Shaping a nanobody against DNA polymerase III subunit gamma/tau

A lysine on one of the target's helices sits where the starting nanobody's first and third binding loops meet, with nonpolar side chains against it and an asparagine hydrogen-bonded to it. The target is DNA polymerase III subunit gamma/tau from Cytophagales, possibly a single domain of that protein.

Target sequence: MKKPVLEEKTTPFDDQLVKITWEAFKSHRISNGATDTEKLVLDRVMEKSGEHNIKILMESPLEASILDKFEADVIQFFRKKLSNTLIQMEREVREPEHKRQLYTSKEKYEYMSEQNPALRELKERLGLDFEY

Starting nanobody: QVQLQESGGGLVQAGGSLRLSCAASRSISSFDLMNWYRQPPGMQRELVATILGSSLTYYADSVKGRFTISRDRARNTVYLQMNSLKPEDTGVYYCNAFYLLRGGGTAEEYWGQGTQVTVSS

In silico complex, binder last:
Amino acid sequence: MKKPVLEEKTTPFDDQLVKITWEAFKSHRISNGATDTEKLVLDRVMEKSGEHNIKILMESPLEASILDKFEADVIQFFRKKLSNTLIQMEREVREPEHKRQLYTSKEKYEYMSEQNPALRELKERLGLDFEY
Amino acid sequence: QVQLQESGGGLVQAGGSLRLSCAASRSISSFDLMNWYRQPPGMQRELVATILGSSLTYYADSVKGRFTISRDRARNTVYLQMNSLKPEDTGVYYCNAFYLLRGGGTAEEYWGQGTQVTVSS
Repeated sequence: MKKPVLEEKTTPFDDQLVKITWEAFKSHRISNGATDTEKLVLDRVMEKSGEHNIKILMESPLEASILDKFEADVIQFFRKKLSNTLIQMEREVREPEHKRQLYTSKEKYEYMSEQNPALRELKERLGLDFEY
Repeated sequence: QVQLQESGGGLVQAGGSLRLSCAASRSISSFDLMNWYRQPPGMQRELVATILGSSLTYYADSVKGRFTISRDRARNTVYLQMNSLKPEDTGVYYCNAFYLLRGGGTAEEYWGQGTQVTVSS
């Protein structure tokens, strides 16, 4: 199959270039009306991974569903800015050990309820209460 | 549409300094990446420096400590101060603006025409 419009590029890049590129994407998205839940993911660390990839370091699996909504935009931005068409995004989810005790039922409920109104209804029907 | 015009190139002896300017025809957002590239004779164009906002910068290893990128938003101008110049810094220097389009992931690039820098030994 021939794709004469597509050009493969493999320009090497380092972690510092990944970091400034991520800050540019974040700043641009925020100025264009990013939601509070998107901002949570945008505040995560992006780093170089392997020879051709970038990796986002997330703190919970719920952030992955948020990222799904704009991951393609991130990849396109990085590929063009870094002149590397091989770039893929890897995800790492690592719940901070000290912060696990700070995630109360209320904090998790508020976090998820922005994305799922049915969860709010379920809480009301089952009488669940948040802890401090 | 943004038009970029470089100036400040020329012939200079090794160890000397030049200041390149890149004037933009329209206001450049503080969210846009502004870049300097160079193309040495017979080689591919390479990234030299990037600036985001007024102070977040990136430099290629070959120019770290010698080159400084800066921005003057009032004049819509980006600068590259080049000190301690070496013959290997010879090339055509290009200004580049990199902009993420609203509503999509497609980025736009705008390039200047280039300005020649020649460093003699």

Residues are numbered sequentially along each chain, not by an antibody scheme. The lysine is target K81, next to K80 and F77. Another helical stretch of the target presents Q16, L17, I20, E23, A24, F25 and H28, with D14 in the loop before it. The binder meets this surface mainly through its loops CDR1, CDR2 and CDR3. All structures and binding outcomes here are computed predictions, not measurements. Each variant is built on and compared with the current lead, which at first is the starting nanobody.

1. How does binding shift, if at all, with the binder replacement L56K? It is predicted to shift downward. In CDR2, L56 rests against target I20 and E23. Lysine forms a salt bridge with E23 but gives up I20, and binder Y58 no longer packs against target D14. The new charge pair apparently does not repay the lost packing.

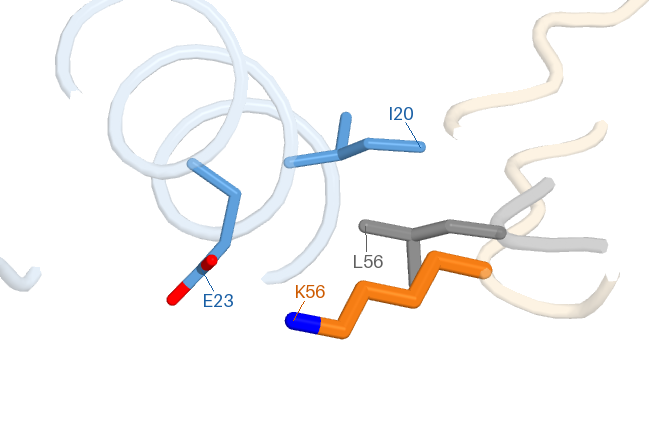
Binder replacement L56K is shown with the old side chain in gray, the new one in orange, and target I20 and E23 in blue. Here and below, any dashes link polar atoms that lie close in one sampled model; some don't hold up in repeat predictions, and the text doesn't count them.

2. Is binding preserved in the T57L+L100I variant? No, predicted binding is greatly reduced. T57 in CDR2 only grazes target I20, whereas L100 in CDR3 nestles against target F25, H28 and F77 and has a backbone hydrogen bond with H28. The variant cannot be placed reliably on the target. Isoleucine branches closer to the backbone and may fit that aromatic patch poorly, but either replacement could be responsible.

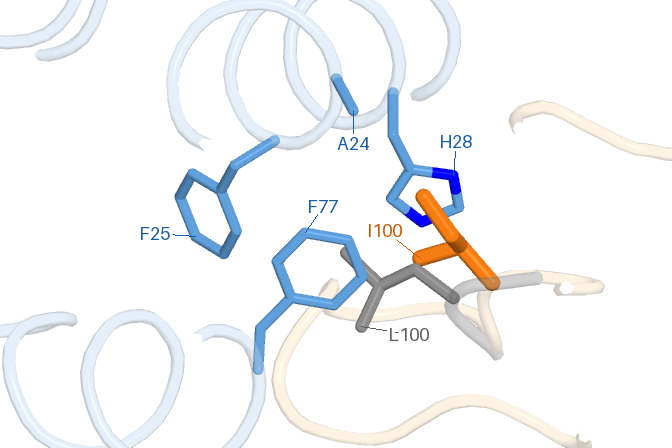
Binder replacement L100I is shown with target A24, F25, H28 and F77.

3. Does E109L improve complementarity at the interface? No, modeled binding worsens sharply. E109 in CDR3 lies against target K80, and with leucine there no dependable binding arrangement emerges. Leucine can offer nonpolar contact, but it removes a negative charge beside a lysine, which may be the more valuable feature.

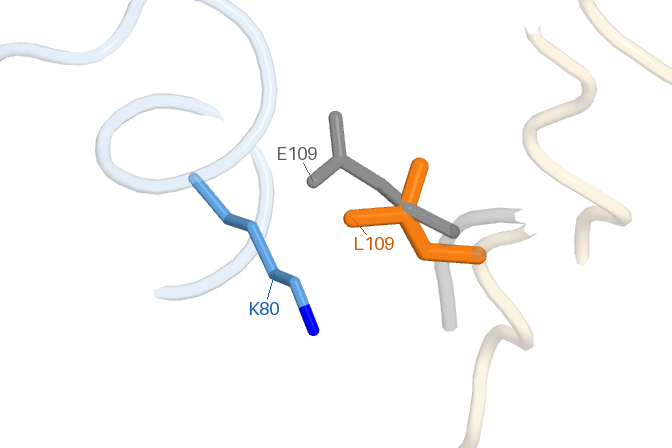
Binder replacement E109L is overlaid on the current lead's pose beside target K80.

4. Which way, if either, does L33R move binding? The prediction moves far downward. L33 in CDR1 touches target A24 and K81, and the arginine variant has no trustworthy modeled position. A long, positively charged side chain probably crowds this spot and is repelled by the lysine.

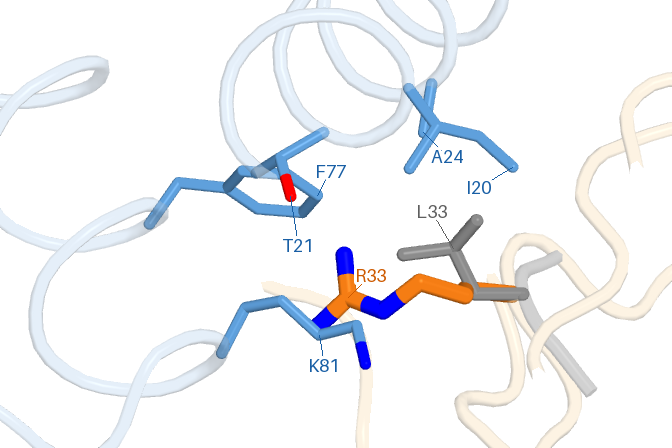
Binder replacement L33R is overlaid on the current lead's pose with target I20, T21, A24, F77 and K81.

5. Does binding hold up in the N35I variant? No, it is predicted to fall steeply. N35 in CDR1 hydrogen-bonds to target K81. Isoleucine is similar in size, but its side chain cannot make that bond. Depriving the lysine of a polar partner may explain why the modeled complex becomes uncertain.

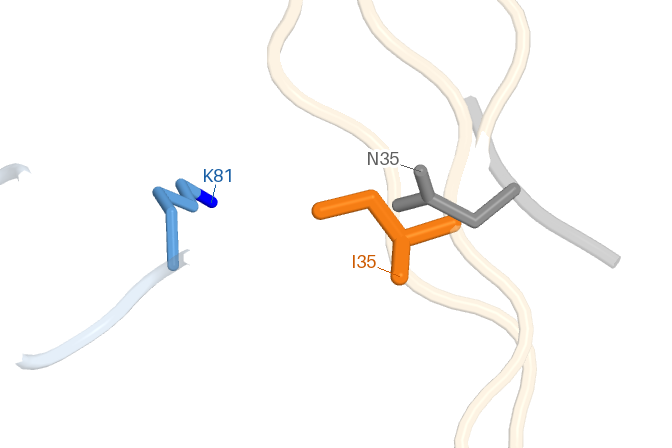
Binder replacement N35I is shown beside target K81.

6. Does F98Y+Y99P give a better fit to the target? No, computed binding is much worse. In CDR3, F98 packs against target F77, K80 and K81, while Y99 makes no lasting contact. The variant settles into no clear placement. Tyrosine adds a hydroxyl that needs room, and proline restricts the backbone and removes its amide hydrogen, so either could upset the loop.

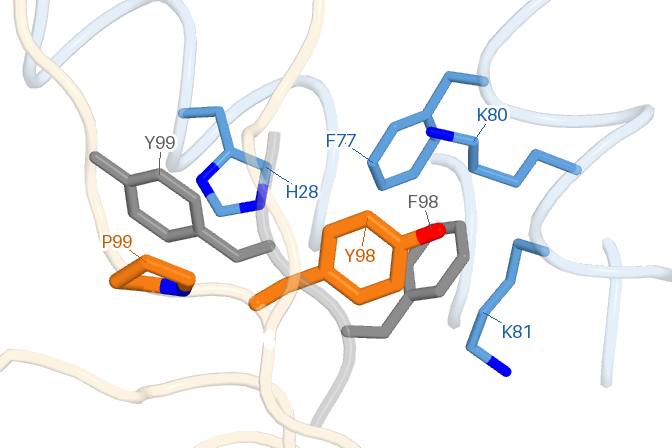
Binder replacements F98Y+Y99P are shown with target H28, F77, K80 and K81.

7. What happens to binding with T50Q? It is expected to drop a long way. T50 in CDR2 sits against target I20, and the glutamine variant yields no reliable complex to inspect. Threonine is compact, so a plausible reading is that the longer polar side chain does not fit the space.

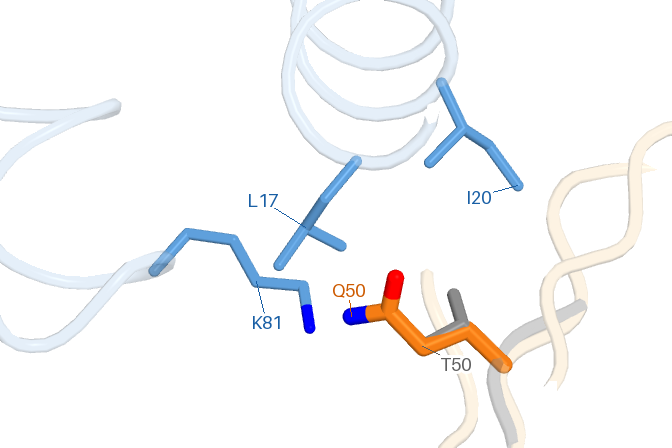
Binder replacement T50Q is overlaid on the current lead's pose with target L17, I20 and K81.

8. Is binding retained with Y58D+L100V? No, it is heavily reduced in the prediction. Y58 in CDR2 hydrogen-bonds to target D14 and spreads across D14, Q16, L17 and I20. Aspartate removes the ring and would bring negative charge near D14, while valine shortens the binder's reach toward target F25, H28 and F77. The variant's placement is unresolved, and the two effects cannot be separated.

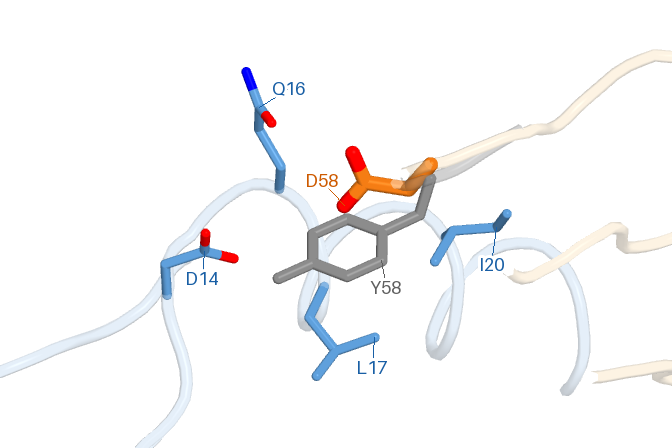
Binder replacement Y58D is overlaid on the current lead's pose with target D14, Q16, L17 and I20.

9. Does Y58T+Y99R make the surfaces more complementary? No, predicted binding worsens greatly, with no convincing bound arrangement. Threonine is probably too small to cover the target surface from D14 to I20 as Y58 does. Arginine replaces a CDR3 residue with no steady target contact, though an indirect effect remains possible.

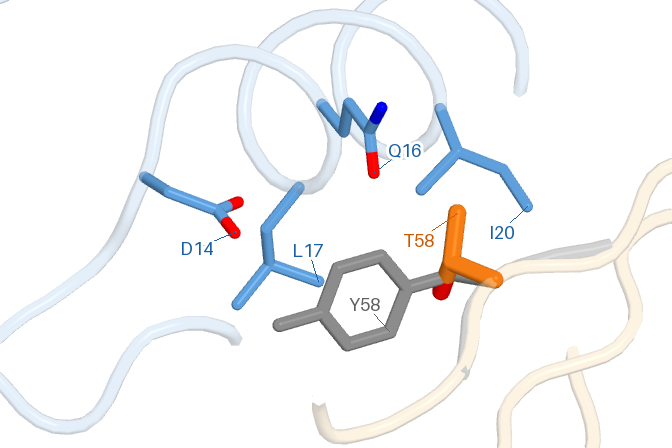
Binder replacement Y58T is overlaid on the current lead's pose with target D14, Q16, L17 and I20.

10. How does binding shift with Y58Q alone? It shifts strongly downward in the model, and the binder's position is again uncertain. Glutamine can form hydrogen bonds, but it lacks the flat ring that lies across target D14, Q16, L17 and I20. This single replacement suggests that hydrogen-bonding ability is not enough here.

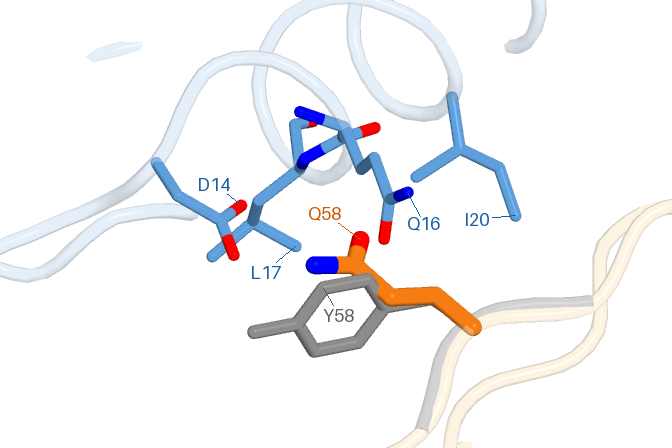
Binder replacement Y58Q is overlaid on the current lead's pose with target D14, Q16, L17 and I20.

11. Is binding preserved in the F98I variant? No, it is predicted to be far weaker. Isoleucine keeps this CDR3 position in contact with target F77 and K81 but loses K80. Being hydrophobic seems insufficient, and a shorter side chain that branches near the backbone may lack the necessary reach.

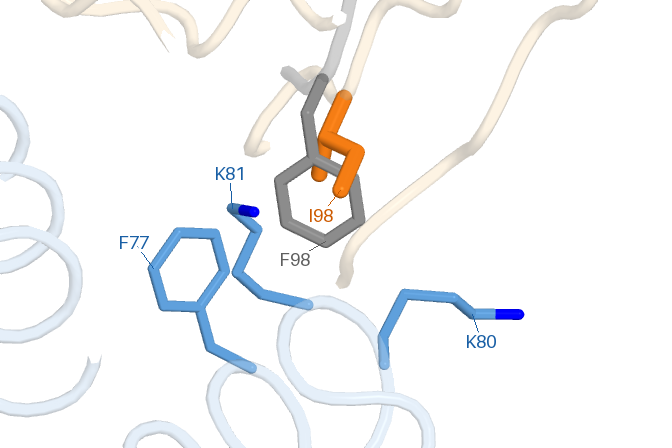
Binder replacement F98I is shown with target F77, K80 and K81.

12. Does F98T improve the fit at the same spot? No, computed binding worsens markedly. Threonine touches target F77 but neither K80 nor K81. Elsewhere, binder Y37 gains a hydrogen bond to the backbone of target K81, and binder T50 packs against that lysine. These additions apparently cannot make up for the smaller side chain. The starting nanobody is still the current lead.

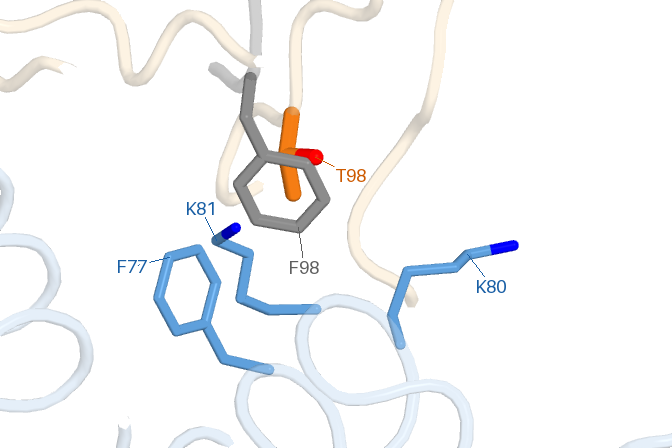
Binder replacement F98T is shown with target F77, K80 and K81.

13. Where does binding go with F98M+R102G? It is predicted to rise greatly, and this variant becomes the current lead. Methionine gives up target F77 but keeps K80 and K81. Farther along CDR3, R102 only brushes target N32, whereas G102 forms a backbone hydrogen bond with target H28, and binder G103 gains one with target R29. Flexible methionine may preserve reach while glycine lets the loop draw closer, but neither replacement can be credited alone.

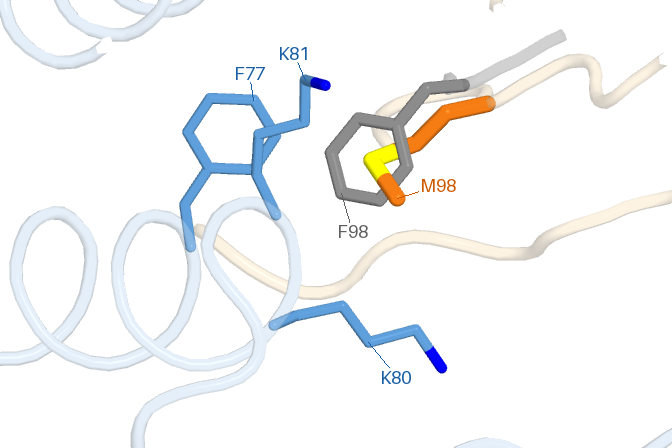
Binder replacement F98M is shown with target F77, K80 and K81.

14. Is binding maintained when Y99K is added? It is maintained and improved in the prediction, so Y99K joins F98M+R102G in the current lead. Neither tyrosine nor lysine at this CDR3 position touches the target steadily. However, binder E109 gains a salt bridge with target K80, while binder M98 loses contact with target K81 and binder A107 with target F77. The benefit seems indirect, perhaps through an adjustment of the loop.

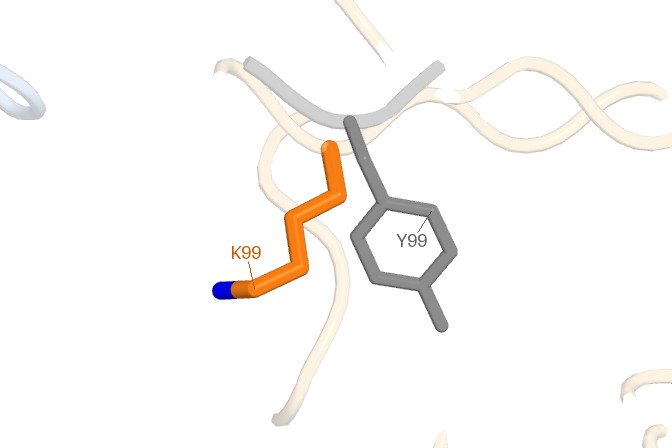
Binder replacement Y99K is shown with no target residue near enough to be drawn.

15. Does L52F+G103A improve complementarity? No, predicted binding is about the same, and the current lead stays. In CDR2, phenylalanine keeps leucine's contacts with target I20, E23 and A24 and adds S27. In CDR3, alanine retains the backbone hydrogen bond with target R29. The larger side chains appear to be accommodated, but the added contact brings the pair no evident advantage.

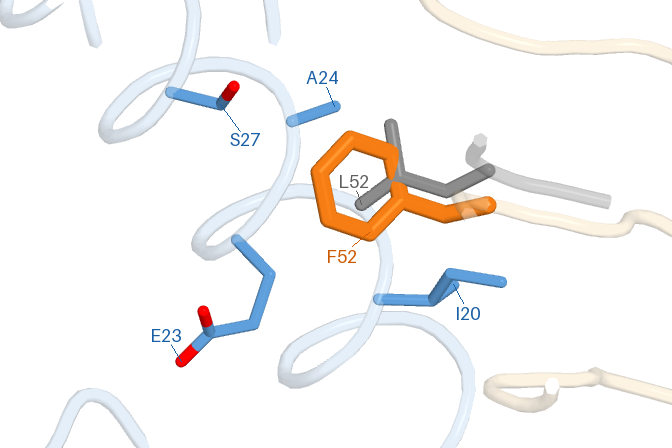
Binder replacement L52F is shown with target I20, E23, A24 and S27.

16. How does binding shift, if at all, with L56E+Y58H? It hardly shifts in the model, and neither replacement is carried forward. In CDR2, E56 keeps contact with target I20, although its charge lies near the like charge of target E23. H58 hydrogen-bonds to target D14 and covers Q16, L17 and I20. Histidine's ring plausibly stands in for tyrosine's, though opposing effects of the two replacements could also cancel.

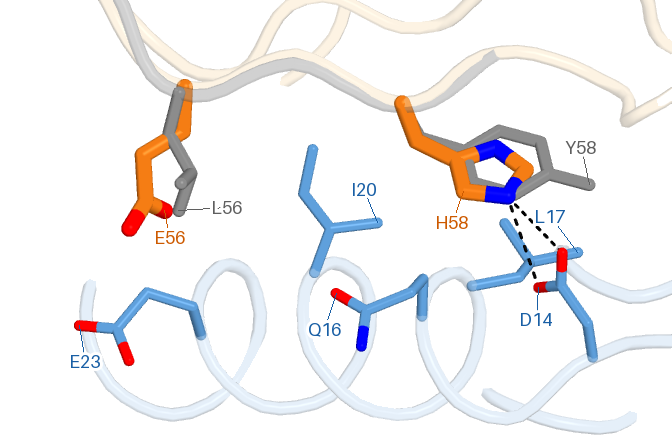
Binder replacements L56E+Y58H are shown with target D14, Q16, L17, I20 and E23.

The best design overall carries F98M+Y99K+R102G. It is predicted to bind far better than the starting nanobody, and its interface is modeled with confidence.

Final sequence: QVQLQESGGGLVQAGGSLRLSCAASRSISSFDLMNWYRQPPGMQRELVATILGSSLTYYADSVKGRFTISRDRARNTVYLQMNSLKPEDTGVYYCNAMKLLGGGGTAEEYWGQGTQVTVSS

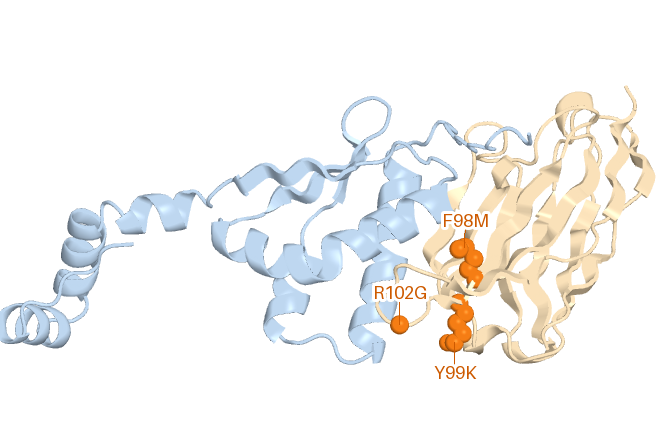
The final complex is shown with the target in pale blue, the binder in pale orange, and the side chains changed by F98M+Y99K+R102G as orange spheres.

Along the target surface from D14 to A24, the predictions favor close packing by CDR2. That means a ring at binder position 58, a compact threonine at 50, a hydrophobic side chain at 52, and a residue at 56 that stays against target I20. Binder framework residue L47 adds contact with target L17.

Around target K80 and K81, they favor a mix of nonpolar and polar partners: binder L33, a hydrogen-bonding N35, an acidic E109, and a side chain at 98 that reaches K80, such as methionine or phenylalanine. Binder L100 serves the aromatic patch of target F25, H28 and F77. Glycine at binder position 102, tested together with M98, accompanies backbone hydrogen bonds to target H28 and R29, and lysine at 99 appears to help without steady contact.

On the binder, the predictions argue against shortening position 98 to isoleucine or threonine, removing the ring at 58, placing arginine at 33 or glutamine at 50, making 35 or 109 hydrophobic, and trading the packing at 56 for a salt bridge.